# Reading a nanobody interface on an ASCH domain, one mutation at a time

The target is an ASCH domain-containing protein, and the binder is a nanobody, a single antibody domain that recognizes its partner mainly through three loops, CDR1 to CDR3.

Target sequence: MSYFYDTFMGYRRKQWLRSIHAIEVQTGGSWHRGVINKKLVEGDTLVIYATFPTLDSVACTIDASRLIDTRGEVAAYQQRTINKVEGQGTMIKLSIPIYEVTA

Starting nanobody: QVQLVESGGGLVQAGGSLRLSCAASGSLSSYEVMGWYRQAPGKERELVAAIFIGDGSTYYADSVKGRFTISRDNAKNTVYLQMNSLKPEDTAVYYCAAVLSDDDPDYWGQGTQVTVSS

Co-folded model of the target and the binder:
Amino acid sequence: MSYFYDTFMGYRRKQWLRSIHAIEVQTGGSWHRGVINKKLVEGDTLVIYATFPTLDSVACTIDASRLIDTRGEVAAYQQRTINKVEGQGTMIKLSIPIYEVTA
Amino acid sequence: QVQLVESGGGLVQAGGSLRLSCAASGSLSSYEVMGWYRQAPGKERELVAAIFIGDGSTYYADSVKGRFTISRDNAKNTVYLQMNSLKPEDTAVYYCAAVLSDDDPDYWGQGTQVTVSS
Repeated sequence: MSYFYDTFMGYRRKQWLRSIHAIEVQTGGSWHRGVINKKLVEGDTLVIYATFPTLDSVACTIDASRLIDTRGEVAAYQQRTINKVEGQGTMIKLSIPIYEVTA
Repeated sequence: QVQLVESGGGLVQAGGSLRLSCAASGSLSSYEVMGWYRQAPGKERELVAAIFIGDGSTYYADSVKGRFTISRDNAKNTVYLQMNSLKPEDTAVYYCAAVLSDDDPDYWGQGTQVTVSS
């Protein structure tokens, strides 16, 4: 049984999305800032789509993604393994479920 | 494997219009996002328009807002880019792109040249 009503939690998820300023991906030990193309809440999940122009047309392995909040601090980190070859693009979708955990 | 085939590029005078088409293998419902990138000589490839398949919402780069329109035809598994009021700075190779899942890289087609003369 959830403690919080669904509508309250939905609004909190929207507030969390508004606090995200940027998304970055790591390849070759370096972080690359992306362009956020869309942010939304789908059910209990925060969803962010972003593109990385500096990595387009370059073969690389993306091994992490992170979110930067409006204060400039790292808000979230996710290990990933995305192997891209030359001639593939770099739109990244981040899906972050936010839900109440109850005993 | 994703297969994307662009068509509709060509030479057009400034102020003119072109419609690009991208035929995708398989059903469009299999993709998360379909879109169009462009790359001019000596420039980075940029996303100019995208359609998010789940809810039908769209994204446009600021440089093309109001002039370009992305759309789809699910029955034909095809995505379109209607380009109006074309400018010489729109000259580029245009690539159709597809995102299958969040763990896969984007897939691009071979590209179609658009050239806008003054």

Residues are numbered sequentially along each chain, not by an antibody scheme. Everything below is computed, not measured: a structure prediction model supplies the complexes, and each mutation is judged by how the modelled interface compares with the one before it.

The site is mostly strands. One stretch of the target runs from Asn37 to Thr51 and offers Lys38, Leu40, Glu42, Val47 and Tyr49. Another runs from Arg80 to Lys93, with a loop at Gly87 and Gln88. The surface mixes positive charge (Lys38, Arg80, Lys84, Lys93) with greasy or aromatic patches (Tyr49, Ile82, Met91). In the starting model, the binder's CDR1 and CDR2 sit over the first stretch and Lys93, while CDR3 lies along the second.

Each step mutates the running best, the most favored design so far.

## Step 1: isoleucine in place of Pro105

Pro105 sits in CDR3, where it packs against the target's Ile82, Lys84 and Gln88. Isoleucine is also nonpolar, but has a flexible side chain.

The predicted effect is positive, so Ile105 joins the running best. Its own contacts shrink to Gln88, while the salt bridge to the target's Arg80 passes from the binder's Asp103 to its Asp104, which also packs on Ile82. The contacts alone do not explain the gain.

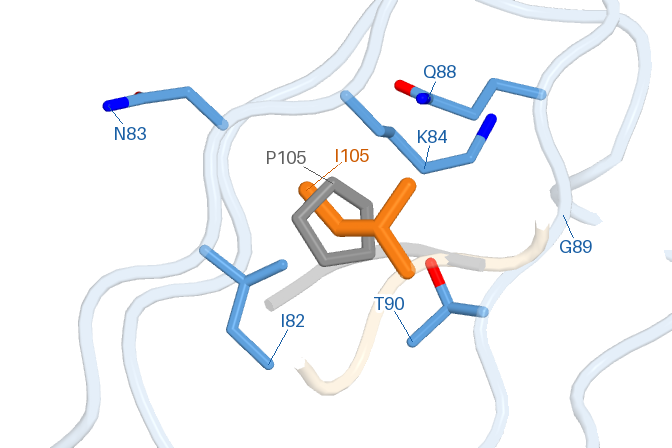
Isoleucine in place of Pro105, with the old side chain in gray, the new one in orange and target residues Ile82, Asn83, Lys84, Gln88, Gly89 and Thr90 in blue. Dashes in these pictures mark polar contacts in a single prediction; the text counts only contacts that most of the models share.

## Step 2: alanine in place of Glu32

Glu32, in CDR1, makes a hydrogen bond to the target's Tyr49, packs against it, and forms a salt bridge with the target's Lys93. Alanine has neither the charge nor the reach.

This mutation is predicted to weaken binding, and Glu32 stays. Ala32 still touches Tyr49, and a few contacts appear elsewhere, including one from the binder's Leu47 to the target's Thr51. They apparently do not make up for the lost charge pairing with Lys93.

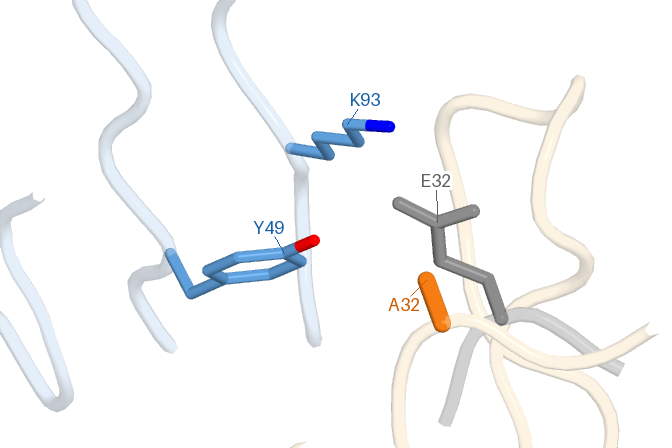
Alanine in place of Glu32, beside target residues Tyr49 and Lys93.

## Step 3: aspartate in place of Tyr59, asparagine in place of Ile105

Tyr59, in CDR2, packs on the target's Asn37. Ile105 rests against Gln88. Both mutations swap a large or greasy side chain for a smaller, polar one.

Predicted binding is far weaker, and the running best is unchanged. The model does not settle on a trustworthy placement for this variant, so its new contacts cannot be described. Losing nonpolar surface at both positions is a plausible cause, but the pair cannot be separated.

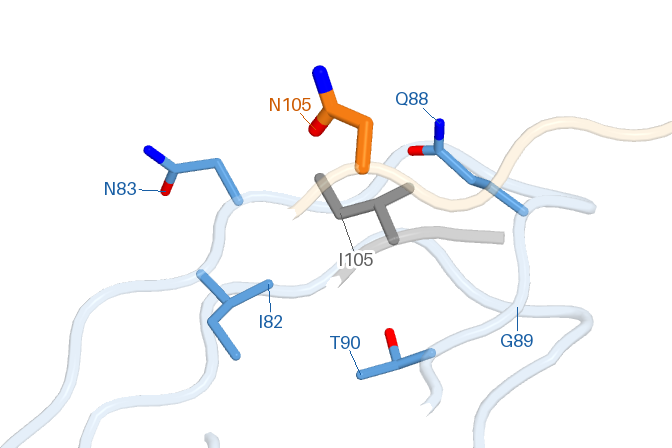
Asparagine in place of Ile105, laid onto the earlier design's pose, near target residues Ile82, Asn83, Gln88, Gly89 and Thr90.

## Step 4: threonine in place of Asp55

Asp55, in CDR2, forms a salt bridge with the target's Lys38. Threonine is of similar size but uncharged.

The calculation strongly disfavors the change, and Asp55 is kept. No reliable pose comes back, so what Thr55 touches is unknown. The likely reason is the missing negative charge opposite Lys38.

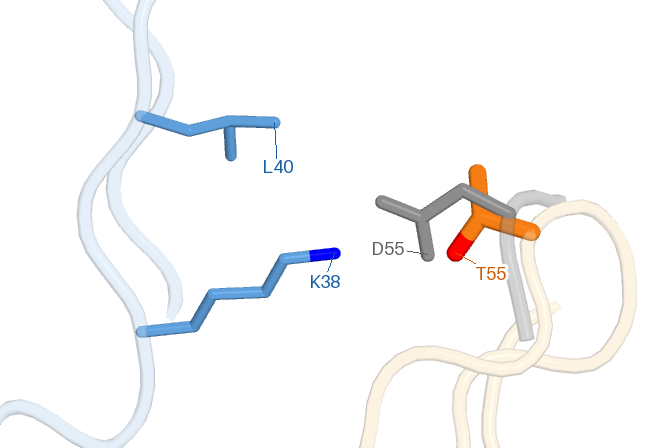
Threonine in place of Asp55, laid onto the earlier design's pose, near target residues Lys38 and Leu40.

## Step 5: threonine in place of Asp104, proline in place of Ile105

Asp104 holds a salt bridge with the target's Arg80, packs on Ile82 and shares a backbone-to-backbone hydrogen bond with Met91. Its neighbor Ile105 packs on Gln88. Here proline returns to position 105 while Asp104 loses its charge.

Together these mutations are predicted to weaken binding, and neither is carried forward. The modelled pose is too uncertain to read contacts from. Threonine cannot form the salt bridge with Arg80, which may account for part of the loss, though the two changes are not isolated here.

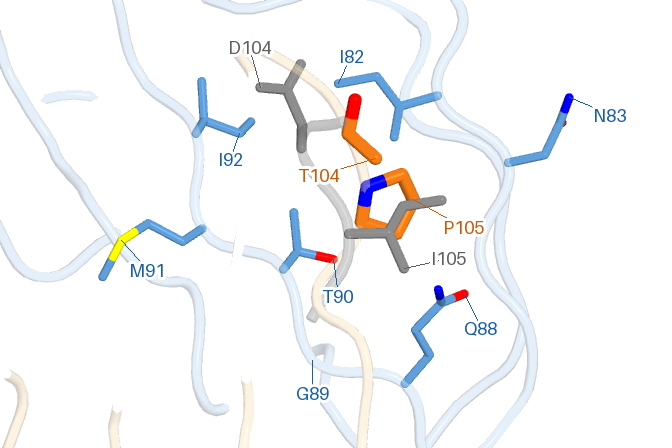
Threonine in place of Asp104 and proline in place of Ile105, near target residues Ile82, Asn83, Gln88, Gly89, Thr90, Met91 and Ile92.

## Step 6: tyrosine in place of Val33

Val33, in CDR1, is a compact nonpolar residue packed between the target's Tyr49 and Met91. Tyrosine is much larger and carries a hydroxyl group.

Predicted binding is much weaker with tyrosine, so Val33 remains. The new side chain has no dependable position in the model. Its extra bulk may simply not fit here.

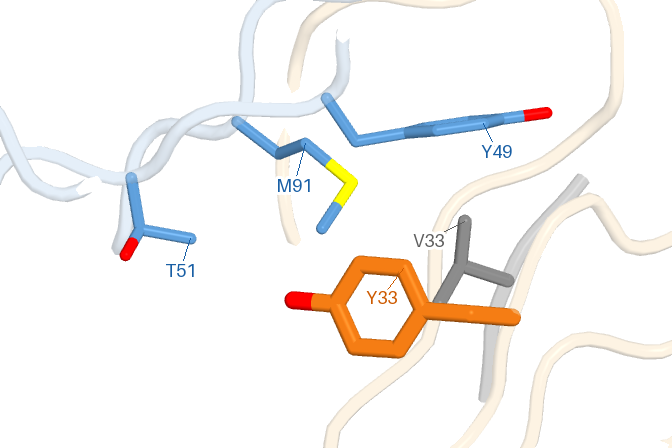
Tyrosine in place of Val33, near target residues Tyr49, Thr51 and Met91.

## Step 7: arginine in place of Ser57

Ser57, in CDR2, makes a hydrogen bond to the target's Lys38. Arginine is longer and positively charged.

The predicted effect is strongly negative, and the running best keeps its serine. There is no pose firm enough to show where Arg57 goes, but a positive charge placed near Lys38 would be expected to repel it.

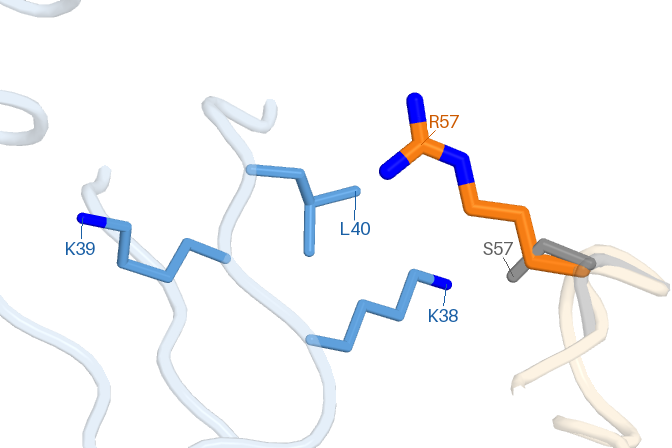
Arginine in place of Ser57, laid onto the earlier design's pose, near target residues Lys38, Lys39 and Leu40.

## Step 8: leucine in place of Tyr59, glutamate in place of Asp104

Tyr59 packs on the target's Asn37, and Asp104 pairs with Arg80. Leucine removes an aromatic ring, while glutamate keeps the negative charge on a longer side chain.

The pair is heavily disfavored by the calculation and goes no further. With no well-defined pose, the fault cannot be assigned to either mutation. The lost ring and the altered length are both candidates.

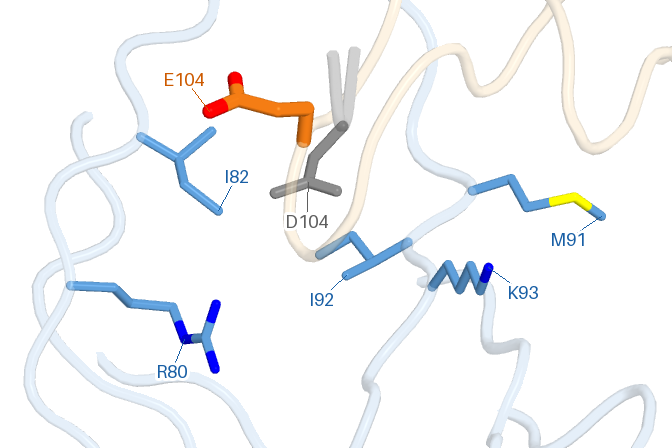
Glutamate in place of Asp104, near target residues Arg80, Ile82, Met91, Ile92 and Lys93.

## Step 9: phenylalanine in place of Tyr59, glycine in place of Asp106

Phenylalanine keeps the ring of Tyr59 but drops its hydroxyl. Asp106, in CDR3, packs on the target's Gly89 and Thr90 and shares a backbone-to-backbone hydrogen bond with Gly89. Glycine has no side chain to pack.

Binding is predicted to weaken greatly, and both original residues stay. The model gives no clear view of the new contacts. Lost packing at position 106 may contribute, but the two mutations were made together.

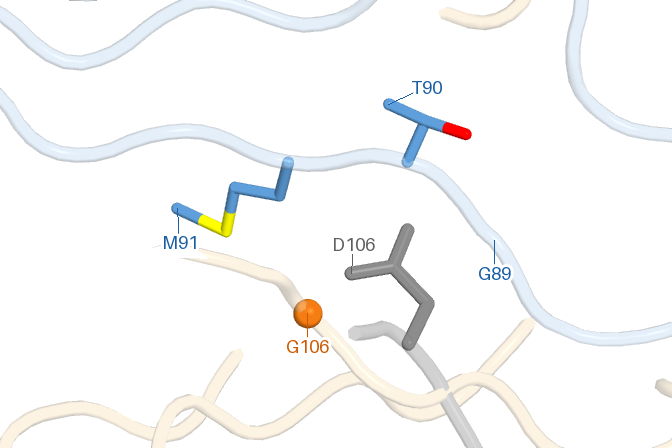
Glycine in place of Asp106, near target residues Gly89, Thr90 and Met91.

## Step 10: isoleucine in place of Phe52

Phe52, in CDR2, lays an aromatic side chain against the target's Lys38 and Tyr49. Isoleucine is greasy too, but smaller and not aromatic.

This mutation is predicted to weaken binding by a wide margin, so Phe52 is retained. Ile52 cannot be placed with confidence. The probable cause is the loss of the ring beside Tyr49 and Lys38.

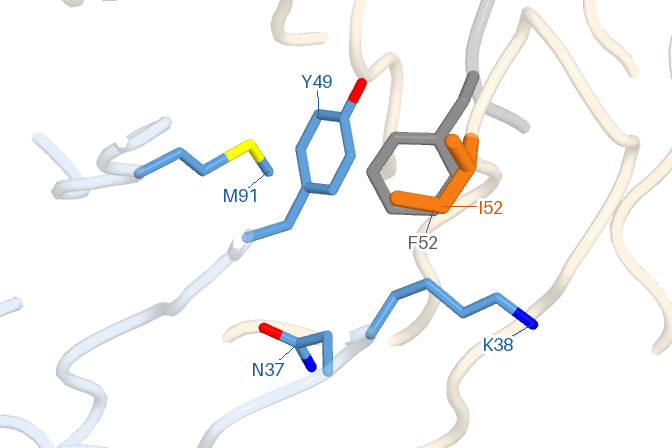
Isoleucine in place of Phe52, near target residues Asn37, Lys38, Tyr49 and Met91.

## Step 11: glycine in place of Val33

Val33 is tested again, this time by removing the side chain that packs on the target's Tyr49 and Met91.

Glycine fares very poorly in the prediction, with far weaker binding expected, and valine stays. The pose is again unreliable. An empty space where valine filled the gap between Tyr49 and Met91 is a reasonable explanation.

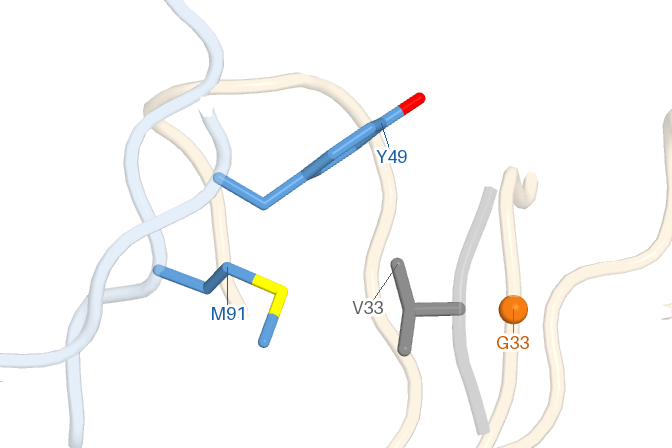
Glycine in place of Val33, laid onto the earlier design's pose, near target residues Tyr49 and Met91.

## Step 12: leucine in place of Asp106

Asp106 packs on the target's Gly89 and Thr90, and its backbone bonds to that of Gly89. Its charged side chain has no salt bridge. Leucine is larger and nonpolar.

Predicted binding is far stronger, and Leu106 enters the running best. The residue keeps the same listed contacts, backbone bond included. Nearby, the binder's Val99 now packs on Met91 and Ile105 on Lys84. A greasy side chain probably suits this packing better than an unpaired charge.

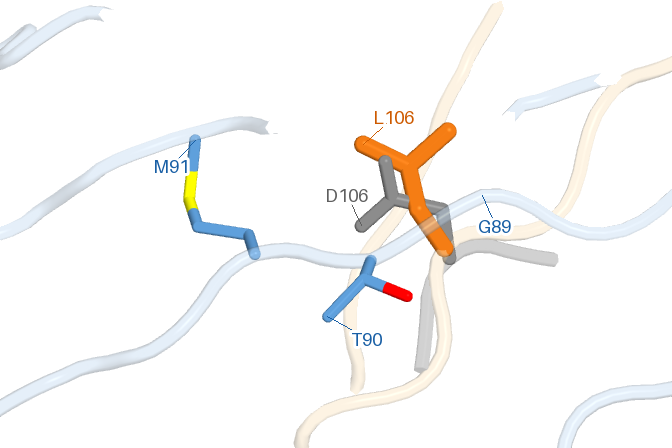
Leucine in place of Asp106, near target residues Gly89, Thr90 and Met91.

## Step 13: tyrosine in place of Phe52

Phe52 still packs on the target's Lys38 and Tyr49. Tyrosine preserves the ring and adds a hydroxyl.

The predicted effect is negative, and phenylalanine holds its place. Tyr52 touches the same two residues, and other binder residues even gain contacts, among them Leu106 with Met91. Nothing in the contacts explains the drop.

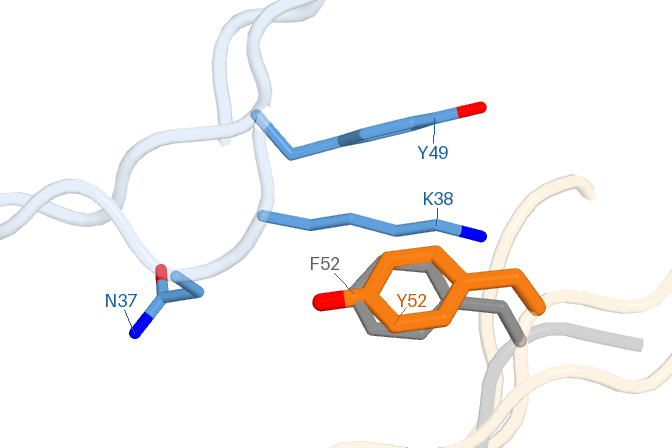
Tyrosine in place of Phe52, near target residues Asn37, Lys38 and Tyr49.

## Step 14: tryptophan in place of Asp55

Asp55 has its salt bridge with the target's Lys38. Tryptophan gives up that charge for a large aromatic surface.

Weaker binding is predicted, and Asp55 stays in the running best. Trp55 does find partners: it packs on Leu40, Glu42, Val47 and Tyr49, with a hydrogen bond to Tyr49. The likely cost is that Lys38 loses its salt bridge.

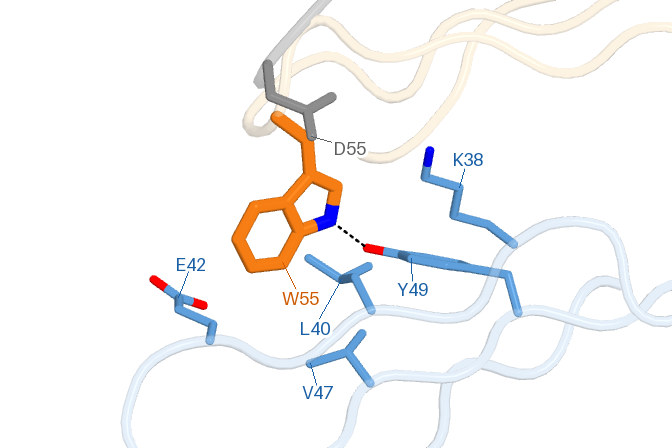
Tryptophan in place of Asp55, near target residues Lys38, Leu40, Glu42, Val47 and Tyr49.

## Step 15: aspartate in place of Ser57

Ser57 makes a hydrogen bond to the target's Lys38. Aspartate brings a negative charge to the same lysine.

The calculation sees almost no difference, so the running best keeps Ser57. Asp57 packs on Lys38 and forms a salt bridge with it. Since Asp55 already pairs with that lysine, a second negative charge may add little.

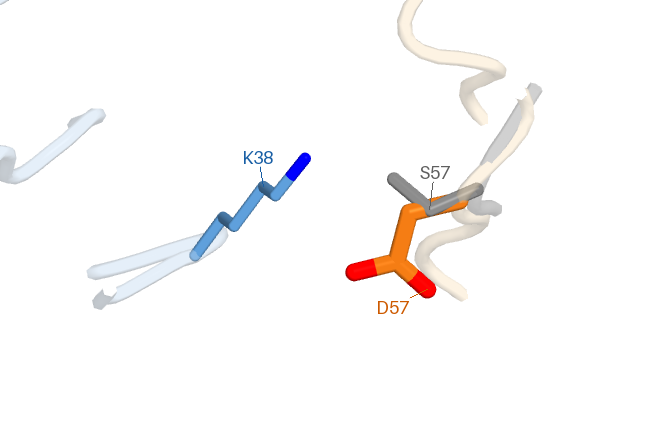
Aspartate in place of Ser57, near target residue Lys38.

## Step 16: arginine in place of Asp55, aspartate in place of Ser57

Asp55 gives Lys38 its salt bridge and Ser57 gives it a hydrogen bond. This pair puts a positive charge at 55 and a negative one at 57.

The combination is predicted to strengthen binding, and both mutations are carried forward. Arg55 packs on the target's Leu40 and Tyr49 and hydrogen-bonds to Tyr49, while Asp57 takes over the salt bridge with Lys38. That handover may be what lets position 55 change. Aspartate at 57 made little difference alone, but arginine at 55 was never tried alone, so the gain belongs to the pair.

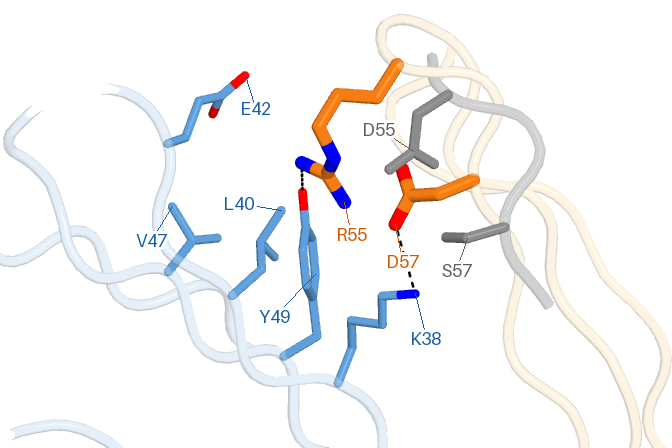
Arginine in place of Asp55 and aspartate in place of Ser57, near target residues Lys38, Leu40, Glu42, Val47 and Tyr49.

## Step 17: glutamate in place of Asp57

Asp57 now carries the salt bridge with the target's Lys38. Glutamate has the same charge on a longer side chain.

Glutamate is disfavored by the calculation, and Asp57 stays. Glu57 keeps the salt bridge and also packs on Lys38. Meanwhile Arg55 pairs with the target's Glu42 but comes close to Lys93, another positive charge, and that repulsion may offset the new contacts.

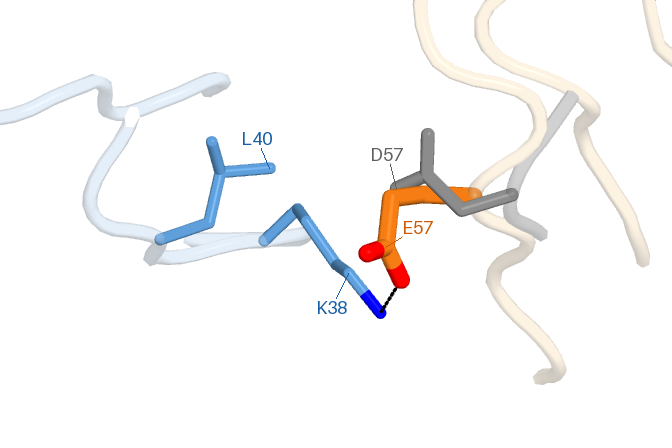
Glutamate in place of Asp57, near target residues Lys38 and Leu40.

## The design that comes out ahead

The overall best is the design from step 16. It differs from the start by Arg55, Asp57, Ile105 and Leu106, and its predicted binding is far stronger.

Final nanobody: QVQLVESGGGLVQAGGSLRLSCAASGSLSSYEVMGWYRQAPGKERELVAAIFIGRGDTYYADSVKGRFTISRDNAKNTVYLQMNSLKPEDTAVYYCAAVLSDDDILYWGQGTQVTVSS

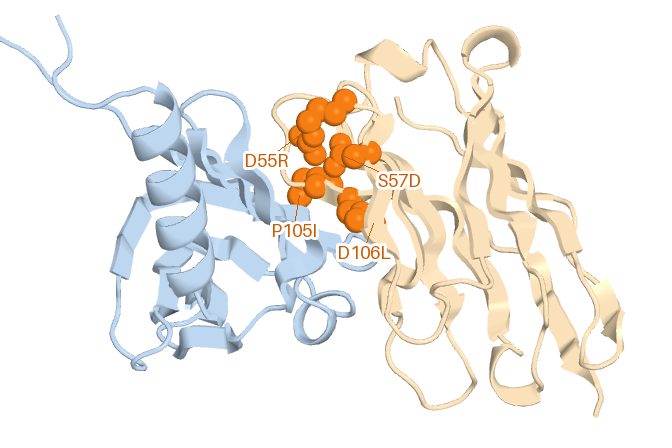
The whole final complex, with the target in pale blue, the binder in pale orange and the side chains that differ from the start as orange spheres.

## What this target wants from a binder

The predictions favor matching charge to the target's lysines and arginine. Glu32 answers Lys93, and losing it costs predicted binding. Lys38 wants a negative partner from CDR2: Asp55 can supply it, or Asp57 when position 55 holds arginine. Arginine at 57 is strongly disfavored, and glutamate there does worse than aspartate. Asp104 pairs with Arg80, and both pairs of mutations that altered it did worse, though neither isolates its role.

Around Tyr49 and Met91, fit seems to matter. Position 33 favors valine over both the larger tyrosine and the empty glycine. Position 52 favors phenylalanine, with isoleucine far worse and even tyrosine a step down. Tyr59, against Asn37, is best left alone for now, since every change there came with a second mutation and did far worse.

Along Gln88, Gly89 and Thr90, CDR3 is predicted to do best with greasy side chains: isoleucine rather than proline at 105, and above all leucine rather than aspartate at 106. What to avoid, on these predictions, is a positive charge facing Lys38, a lysine left without its acidic partner, and a misfit in size beside Tyr49 and Met91. Contact counting is a weak guide too: tryptophan at 55 touched more of the target and still did worse. Whether any of these designs truly binds remains to be tested.